# Designing a minibinder for a clostridial MarR regulator

The site on this MarR family transcriptional regulator from Clostridia mixes aromatic and aliphatic side chains with charges of both signs. A binder has to cover the greasy surface while accommodating the polar groups beside it. All structures here are modeled, so every effect on binding is a prediction and none is a measurement.

Target sequence: MEDRDLSIMLLKNIHVFHSIVKVIVSERNESRILTERQFFALKKMAEIDKMELKNLSKVLHVSTSSLCILLNKLVEQGYVYREEDKKDRRNTFYGITEKGSEVLEIEKADILKIINKKIELIDEDKREDLYKALDLVFDTLIGTLNN

Starting binder, 63 residues: QSPFTARSMARILAESNSRLGKLAGLIVLALKEEEDEDEEEEEEIEGILFLFAVAASLEEEEQ

The two are predicted to dock like this:
Amino acid sequence: MEDRDLSIMLLKNIHVFHSIVKVIVSERNESRILTERQFFALKKMAEIDKMELKNLSKVLHVSTSSLCILLNKLVEQGYVYREEDKKDRRNTFYGITEKGSEVLEIEKADILKIINKKIELIDEDKREDLYKALDLVFDTLIGTLNN
Amino acid sequence: QSPFTARSMARILAESNSRLGKLAGLIVLALKEEEDEDEEEEEEIEGILFLFAVAASLEEEEQ
């Protein structure tokens, strides 16, 4: 097998995967509960304790004004709680609620449902072979990204 | 100063505990030095980053 032949096969598959990603994102956007920005904020907040707005803006890499708008929406939706700072009553702590944690799991499950619908289009007798092929591709190529 | 953008999402992902998430975030940051002026390109990148964040989250659950 020539190096050129492998290169062409890689480019072909990159194109197919990119096209599949665009379809999945499009289908998710038709029924999403959270915007991508809301998902990222909640996901990060699920990994930490409640924080003052100022500190949360630093860990999310956004301005306090933009974050305040996003957090107010999440509070309204019940995904984030607001709590007064005991040391300085003018400061506010924000943290994720149990409902916020649950919606993260729902959003992840919804993506898996979209992907599973695509898998159902694949002949059942080919699925194990496809899994092994994808596993080989991942294991082989991940080493090239580490260097 | 900065609004919530694809760069913000990429930084969050690059700081994750997931190897997949970290690589995806760092690659986007390397390719995207400035804020994106094209709203359609920004939305496409945000959608891709969302999928990587889901994958990273699932990877973390298996550890």

Binder sites are given by position, and names such as F40 refer to the target unless marked as the binder's. Each step mutates the current lead, initially the starting binder, and is compared with it.

## Step 1: M to L at position 9, L to A at position 49

The methionine in helix 1 lies against E36, R37 and F40, and the leucine in helix 3 also touches F40. The pair is predicted to impair binding, and both mutations are dropped. The model cannot place this variant reliably, so poorer coverage of F40 is only a guess at the cause.

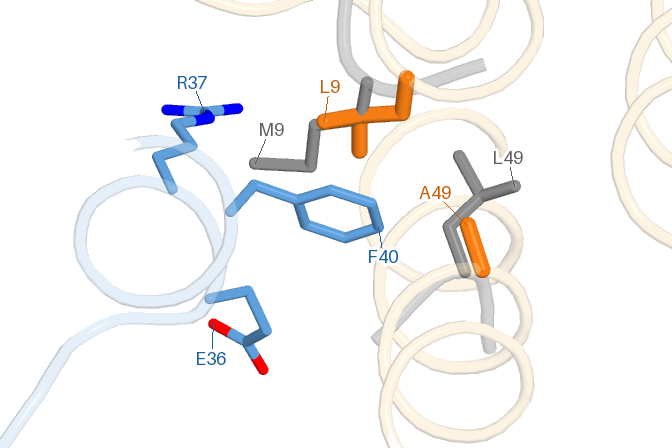
M to L at position 9 and L to A at position 49 near E36, R37 and F40, with old side chains gray, new ones orange and target residues blue. Dashes in these pictures mark polar contacts in a single prediction; a bond that most other predictions lack is treated as absent in the text.

## Step 2: R to P at position 19, G to Q at position 47

The arginine in helix 2 has no lasting target contact, while the glycine in helix 3 grazes V25 and E36. Predicted affinity increases, and this becomes the current lead. The proline makes no steady contact, but the glutamine rests on V25, and the binder's E46 no longer sits close to the like-charged E36. Filling the space above V25 may help, though neither mutation is tested alone.

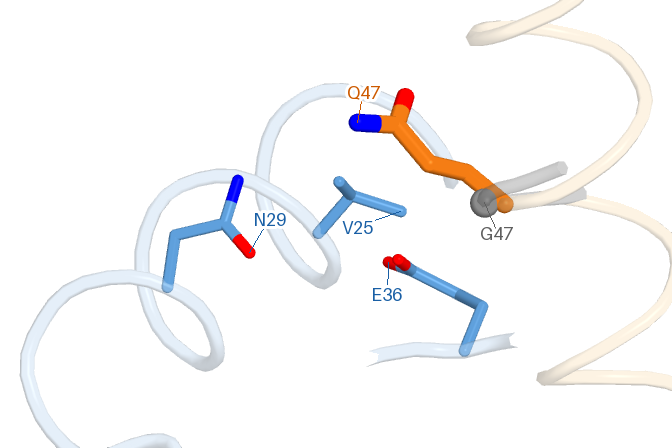
G to Q at position 47, with V25, N29 and E36.

## Step 3: S to G at position 2, A to K at position 30

The serine, in the N-terminal loop, forms a backbone hydrogen bond with S63. The alanine in helix 2 has no steady contact. Predicted binding is essentially unchanged, and the lead stays. Glycine preserves the backbone pairing, suggesting that the serine side chain is dispensable, and lysine finds no partner.

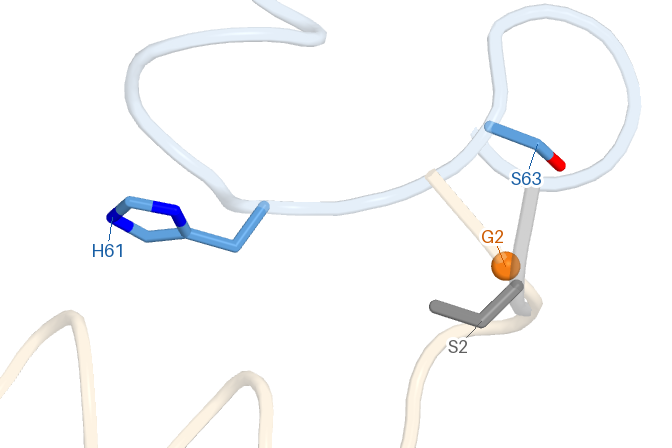
S to G at position 2, with H61 and S63.

## Step 4: L to A at position 49, A to R at position 53

In helix 3, the leucine touches F40 and the alanine sits against F39, F40 and K43. Predicted affinity decreases, so neither mutation is kept. The arginine forms a salt bridge with E47 but brings its charge close to K43. That repulsion, or the smaller side chain covering F40 from position 49, may outweigh the bridge.

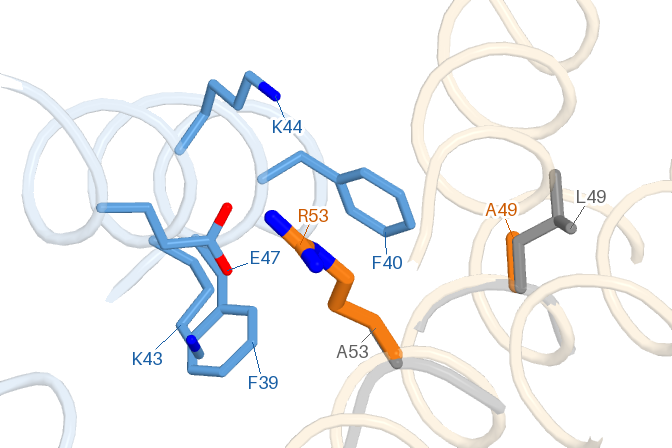
A to R at position 53 and L to A at position 49, with F39, F40, K43 and E47.

## Step 5: E to D at position 15, E to Q at position 46

The glutamate at position 15 lies against H61 and hydrogen-bonds to it, while the one at position 46 pairs with R37. Modeled affinity holds about level, and the lead is retained. Aspartate keeps the hydrogen bond without the packing, and glutamine only brushes E36 and R37. The lost salt bridge appears nonessential.

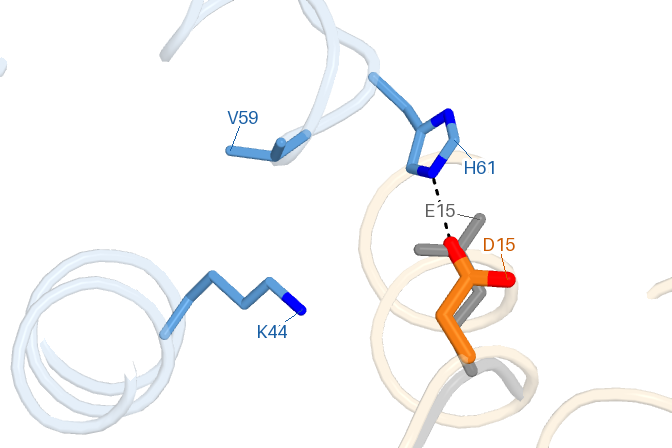
E to D at position 15, with K44, V59 and H61.

## Step 6: E to L at position 44, E to S at position 60

In helix 3, position 44 forms a salt bridge with K22, and position 60 sits near the like-charged E47. Replacing both is predicted to impair binding, and the variant is set aside. Leucine contacts H18 and serine has no steady partner. The new packing may not repay the loss of the K22 bridge.

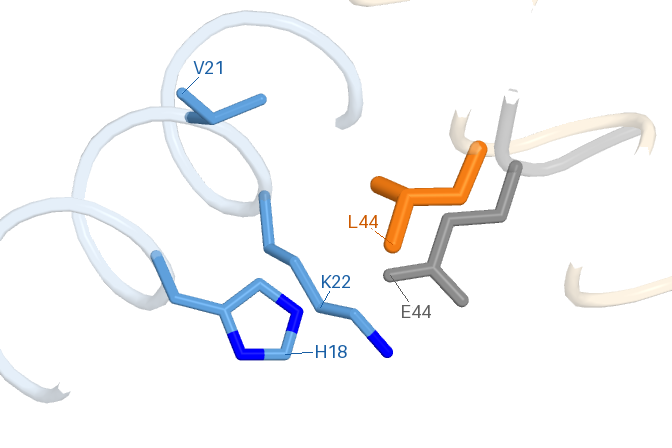
E to L at position 44, with H18, V21 and K22.

## Step 7: E to K at position 46, L to E at position 58

The glutamate pairs with R37, and the leucine, further along helix 3, rests on L112. Predicted affinity falls, leaving the lead in place. Lysine makes no steady contact. The new glutamate bridges to K108 but puts a charge against the nonpolar L112, a plausible cost. The binder's N-terminal loop also loses backbone hydrogen bonds to R37, S63 and S66.

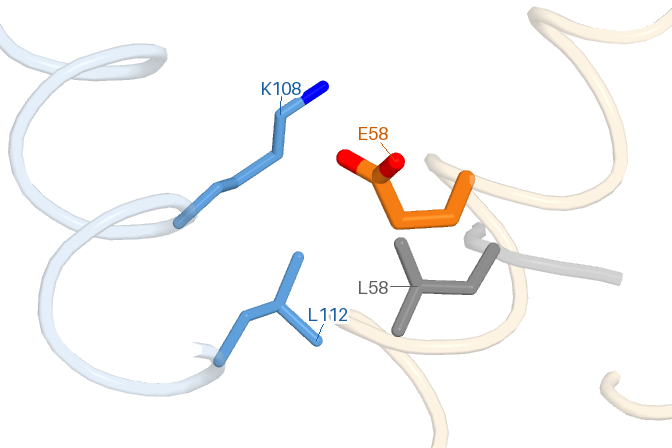
L to E at position 58, with K108 and L112.

## Step 8: S to G at position 2, I to T at position 27

The serine pairs with the S63 backbone, and the isoleucine in helix 2 grazes L145. Together the mutations are predicted to improve binding, and both enter the current lead. Glycine maintains the pairing, the binder's Q1 settles against H61 and V62, and threonine still only grazes L145. Glycine brings no net gain alongside a different partner in step 3, so the contacts leave the credit unresolved.

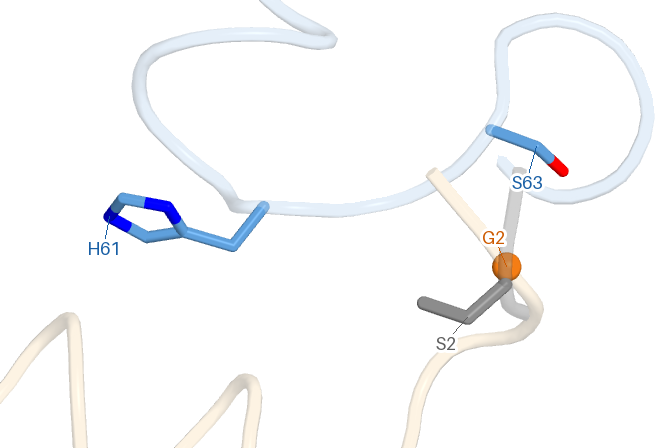
S to G at position 2, with H61 and S63.

## Step 9: F to A at position 4, L to K at position 23

The loop phenylalanine nestles against R37, V62 and L70, and the leucine in helix 2 touches F138 and I142. Predicted affinity decreases sharply, and both mutations are discarded. Alanine keeps the backbone hydrogen bond to R37 but loses the ring's packing, while lysine retains only I142. Both changes remove hydrophobic contact, which probably explains the drop.

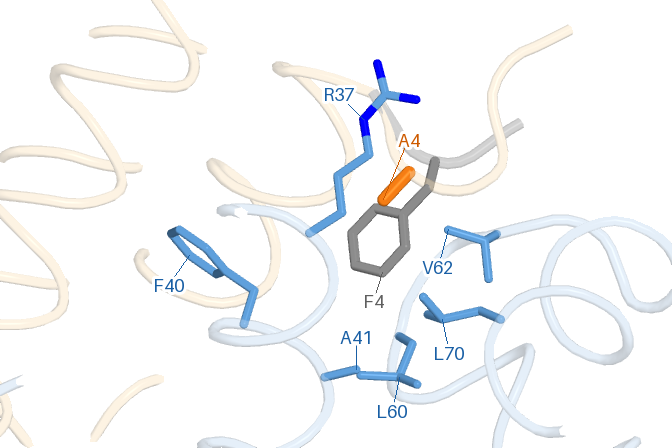
F to A at position 4, with R37, V62 and L70.

## Step 10: E to Q at position 46, L to Y at position 58

The glutamate forms a salt bridge with R37, and the leucine contacts L112. Predicted affinity increases, giving a new current lead. Glutamine lies against E36. Tyrosine keeps the L112 contact, packs along K108 and hydrogen-bonds to the backbone of K108 and A109. A ring with a polar tip suits this mixed surface and is the likelier contributor, since glutamine brings no net gain in step 5.

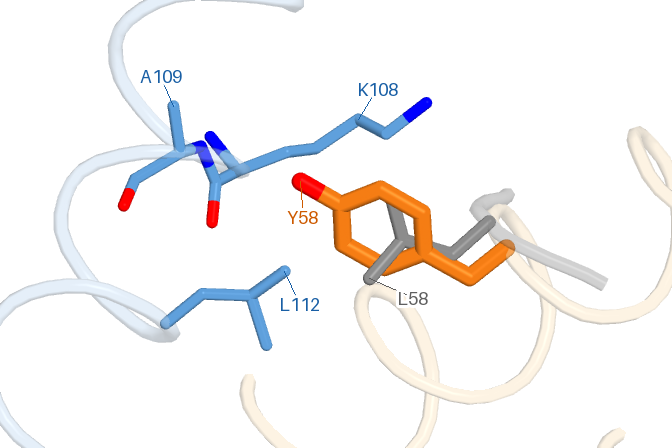
L to Y at position 58, with K108, A109 and L112.

## Step 11: A to K at position 30, A to R at position 53

Position 30 has no steady contact, and position 53 sits against F39 and F40. This combination is predicted to impair binding and is not kept. Lysine just reaches N147, while arginine again bridges to E47 and approaches K43. Both variants carrying this arginine fare worse, hinting that the spot prefers a small, neutral side chain.

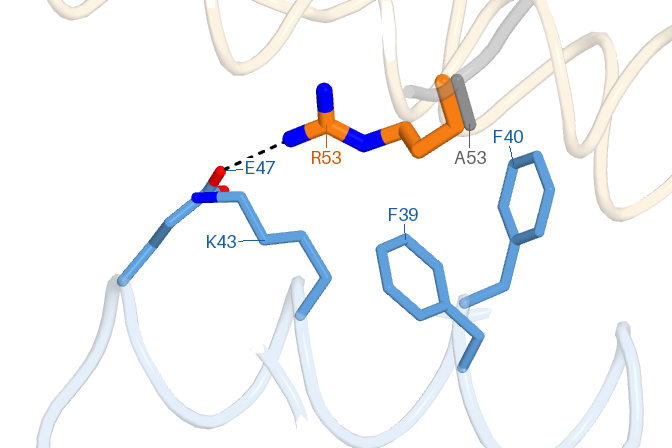
A to R at position 53, with F39, F40, K43 and E47.

## Step 12: A to K at position 30, E to Q at position 62

Neither the alanine nor the glutamate near the C-terminus has a lasting target contact. Predicted affinity decreases, so the lead stands. The replacements have no steady partners either, and although the binder's L23 slips off L145 and its Q46 off E36, the contacts offer no clear explanation.

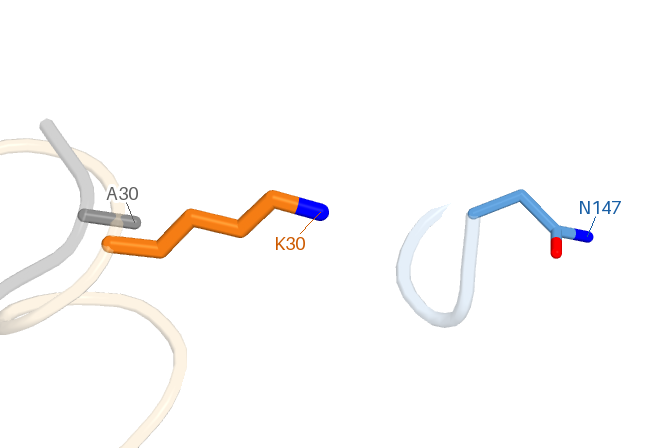
A to K at position 30, with N147.

## Step 13: R to T at position 11, E to H at position 60

The arginine in helix 1 lies against H61. In the current lead, the glutamate forms a salt bridge with K43 while remaining near E47. The mutations are predicted to impair binding and are dropped. Threonine still touches H61, but histidine has no steady contact. Losing the bridge may loosen helix 3, whose packing against F39 and hydrogen bond to K108 are also reduced or lost.

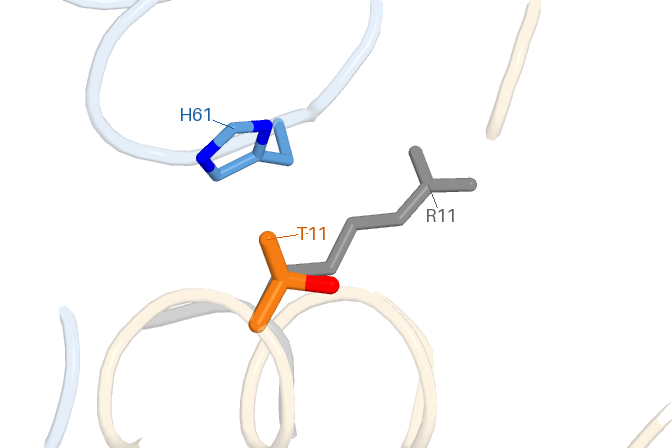
R to T at position 11, with H61.

## Step 14: E to Y at position 15, L to E at position 49

The glutamate hydrogen-bonds to H61 and rests against it, and the leucine covers F40. Predicted affinity drops steeply, and the lead is unchanged. Tyrosine touches H61 without the hydrogen bond, and the new glutamate lies on F40. Pressing a carboxylate against an aromatic ring is probably costly, though either mutation could contribute.

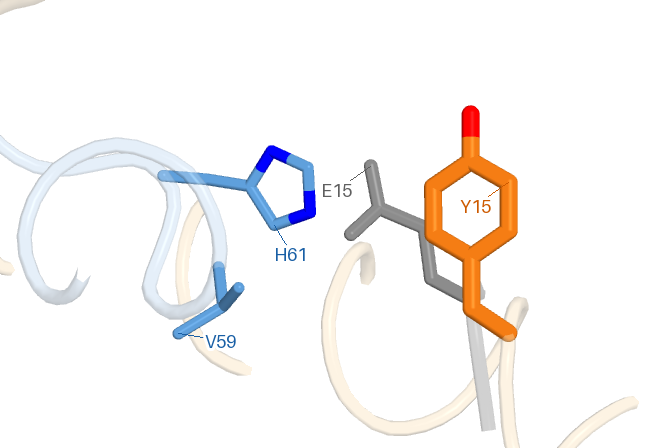
E to Y at position 15, with V59 and H61.

## Step 15: F to V at position 4, E to L at position 44

The phenylalanine contacts R37, V62 and L70, while the glutamate now only skims H18 and K22. A large decrease in affinity is predicted, and neither mutation is carried forward. Valine touches R37 and V62 but falls short of L70, and leucine again meets H18. Both smaller residues tried at position 4 accompany large losses, suggesting that the ring's reach matters.

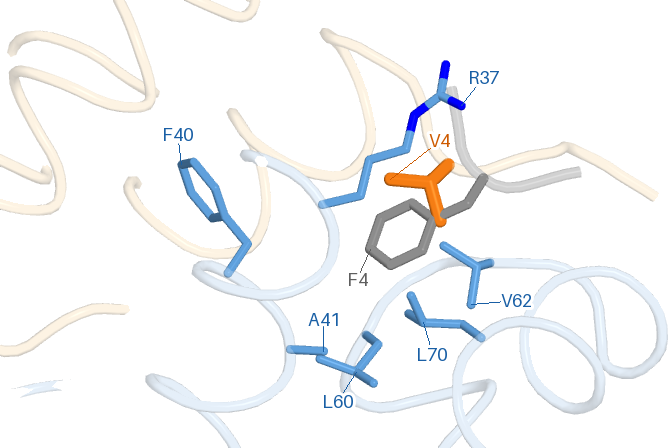
F to V at position 4, with R37, V62 and L70.

## Step 16: F to D at position 50, E to Q at position 60

The phenylalanine in helix 3 sits among R28, E36, F39 and I111, and the glutamate pairs with K43. The variant is predicted to impair binding severely and is set aside. Aspartate gains salt bridges to R28 and R32 but leaves F39 and I111, while glutamine only grazes K43 and E47. The new ion pairs apparently cannot replace the lost aromatic packing and K43 bridge.

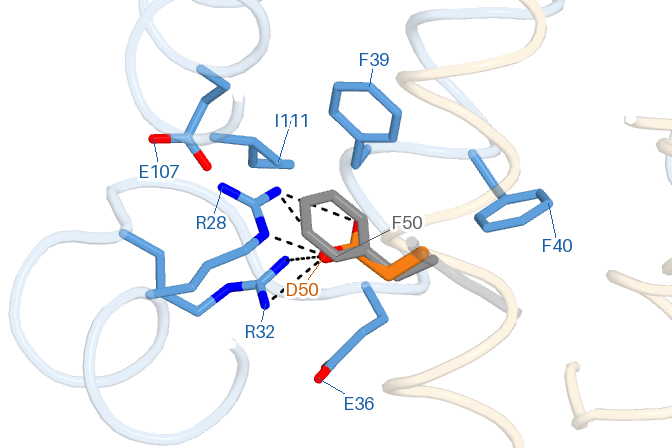
F to D at position 50, with R28, R32, F39 and I111.

## Step 17: G to Y at position 2, F to Y at position 50

The glycine pairs with the S63 backbone, and the phenylalanine contacts R28, E36, F39 and I111. Predicted affinity decreases, so the lead stays. Tyrosine at position 50 keeps the same neighbors. At position 2, it retains a hydrogen bond to S63 but loses the backbone-to-backbone pairing, and the binder's Q1 leaves H61 and V62. A disturbed loop or a poorly accommodated hydroxyl at position 50 could be responsible.

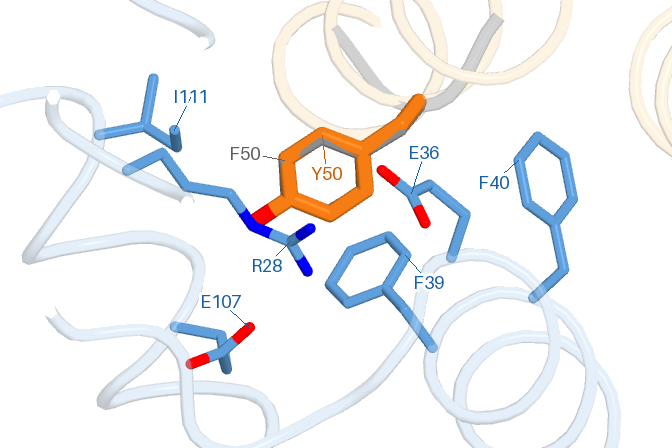
F to Y at position 50, with R28, E36, F39 and I111.

## The resulting design

The best design is the lead from step 10, with a confidently modeled interface and much higher predicted affinity than the start. It carries G at position 2, P at 19, T at 27, Q at 46 and 47, and Y at 58.

Final sequence: QGPFTARSMARILAESNSPLGKLAGLTVLALKEEEDEDEEEEEEIQQILFLFAVAASYEEEEQ

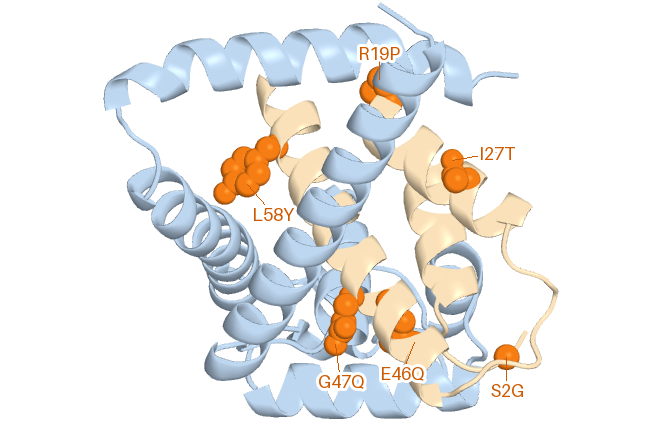
The whole final complex, with the target pale blue, the binder pale orange and side chains that differ from the start as orange spheres.

## What this target wants

The predictions favor hydrophobic anchors with polar groups at their edges, although paired mutations make each position's role an inference. They favor phenylalanine at position 4, reaching V62 and L70, and at position 50, against F39 and I111. Around F40, the preferred set is methionine at 9, leucine at 49 and alanine at 53. Leucine at 23 covers I142 and L145, and tyrosine at 58 joins packing on L112 with backbone hydrogen bonds.

At the edges, the models prefer a small residue at 2 that preserves the S63 pairing, an acidic side chain at 15 for H61, glutamate at 60 for K43, and glutamine at 47 over V25. Position 46 can be neutral. They disfavor shrinking the aromatic anchors, placing arginine beside K43, and putting charges on hydrophobic patches, even when a new salt bridge results.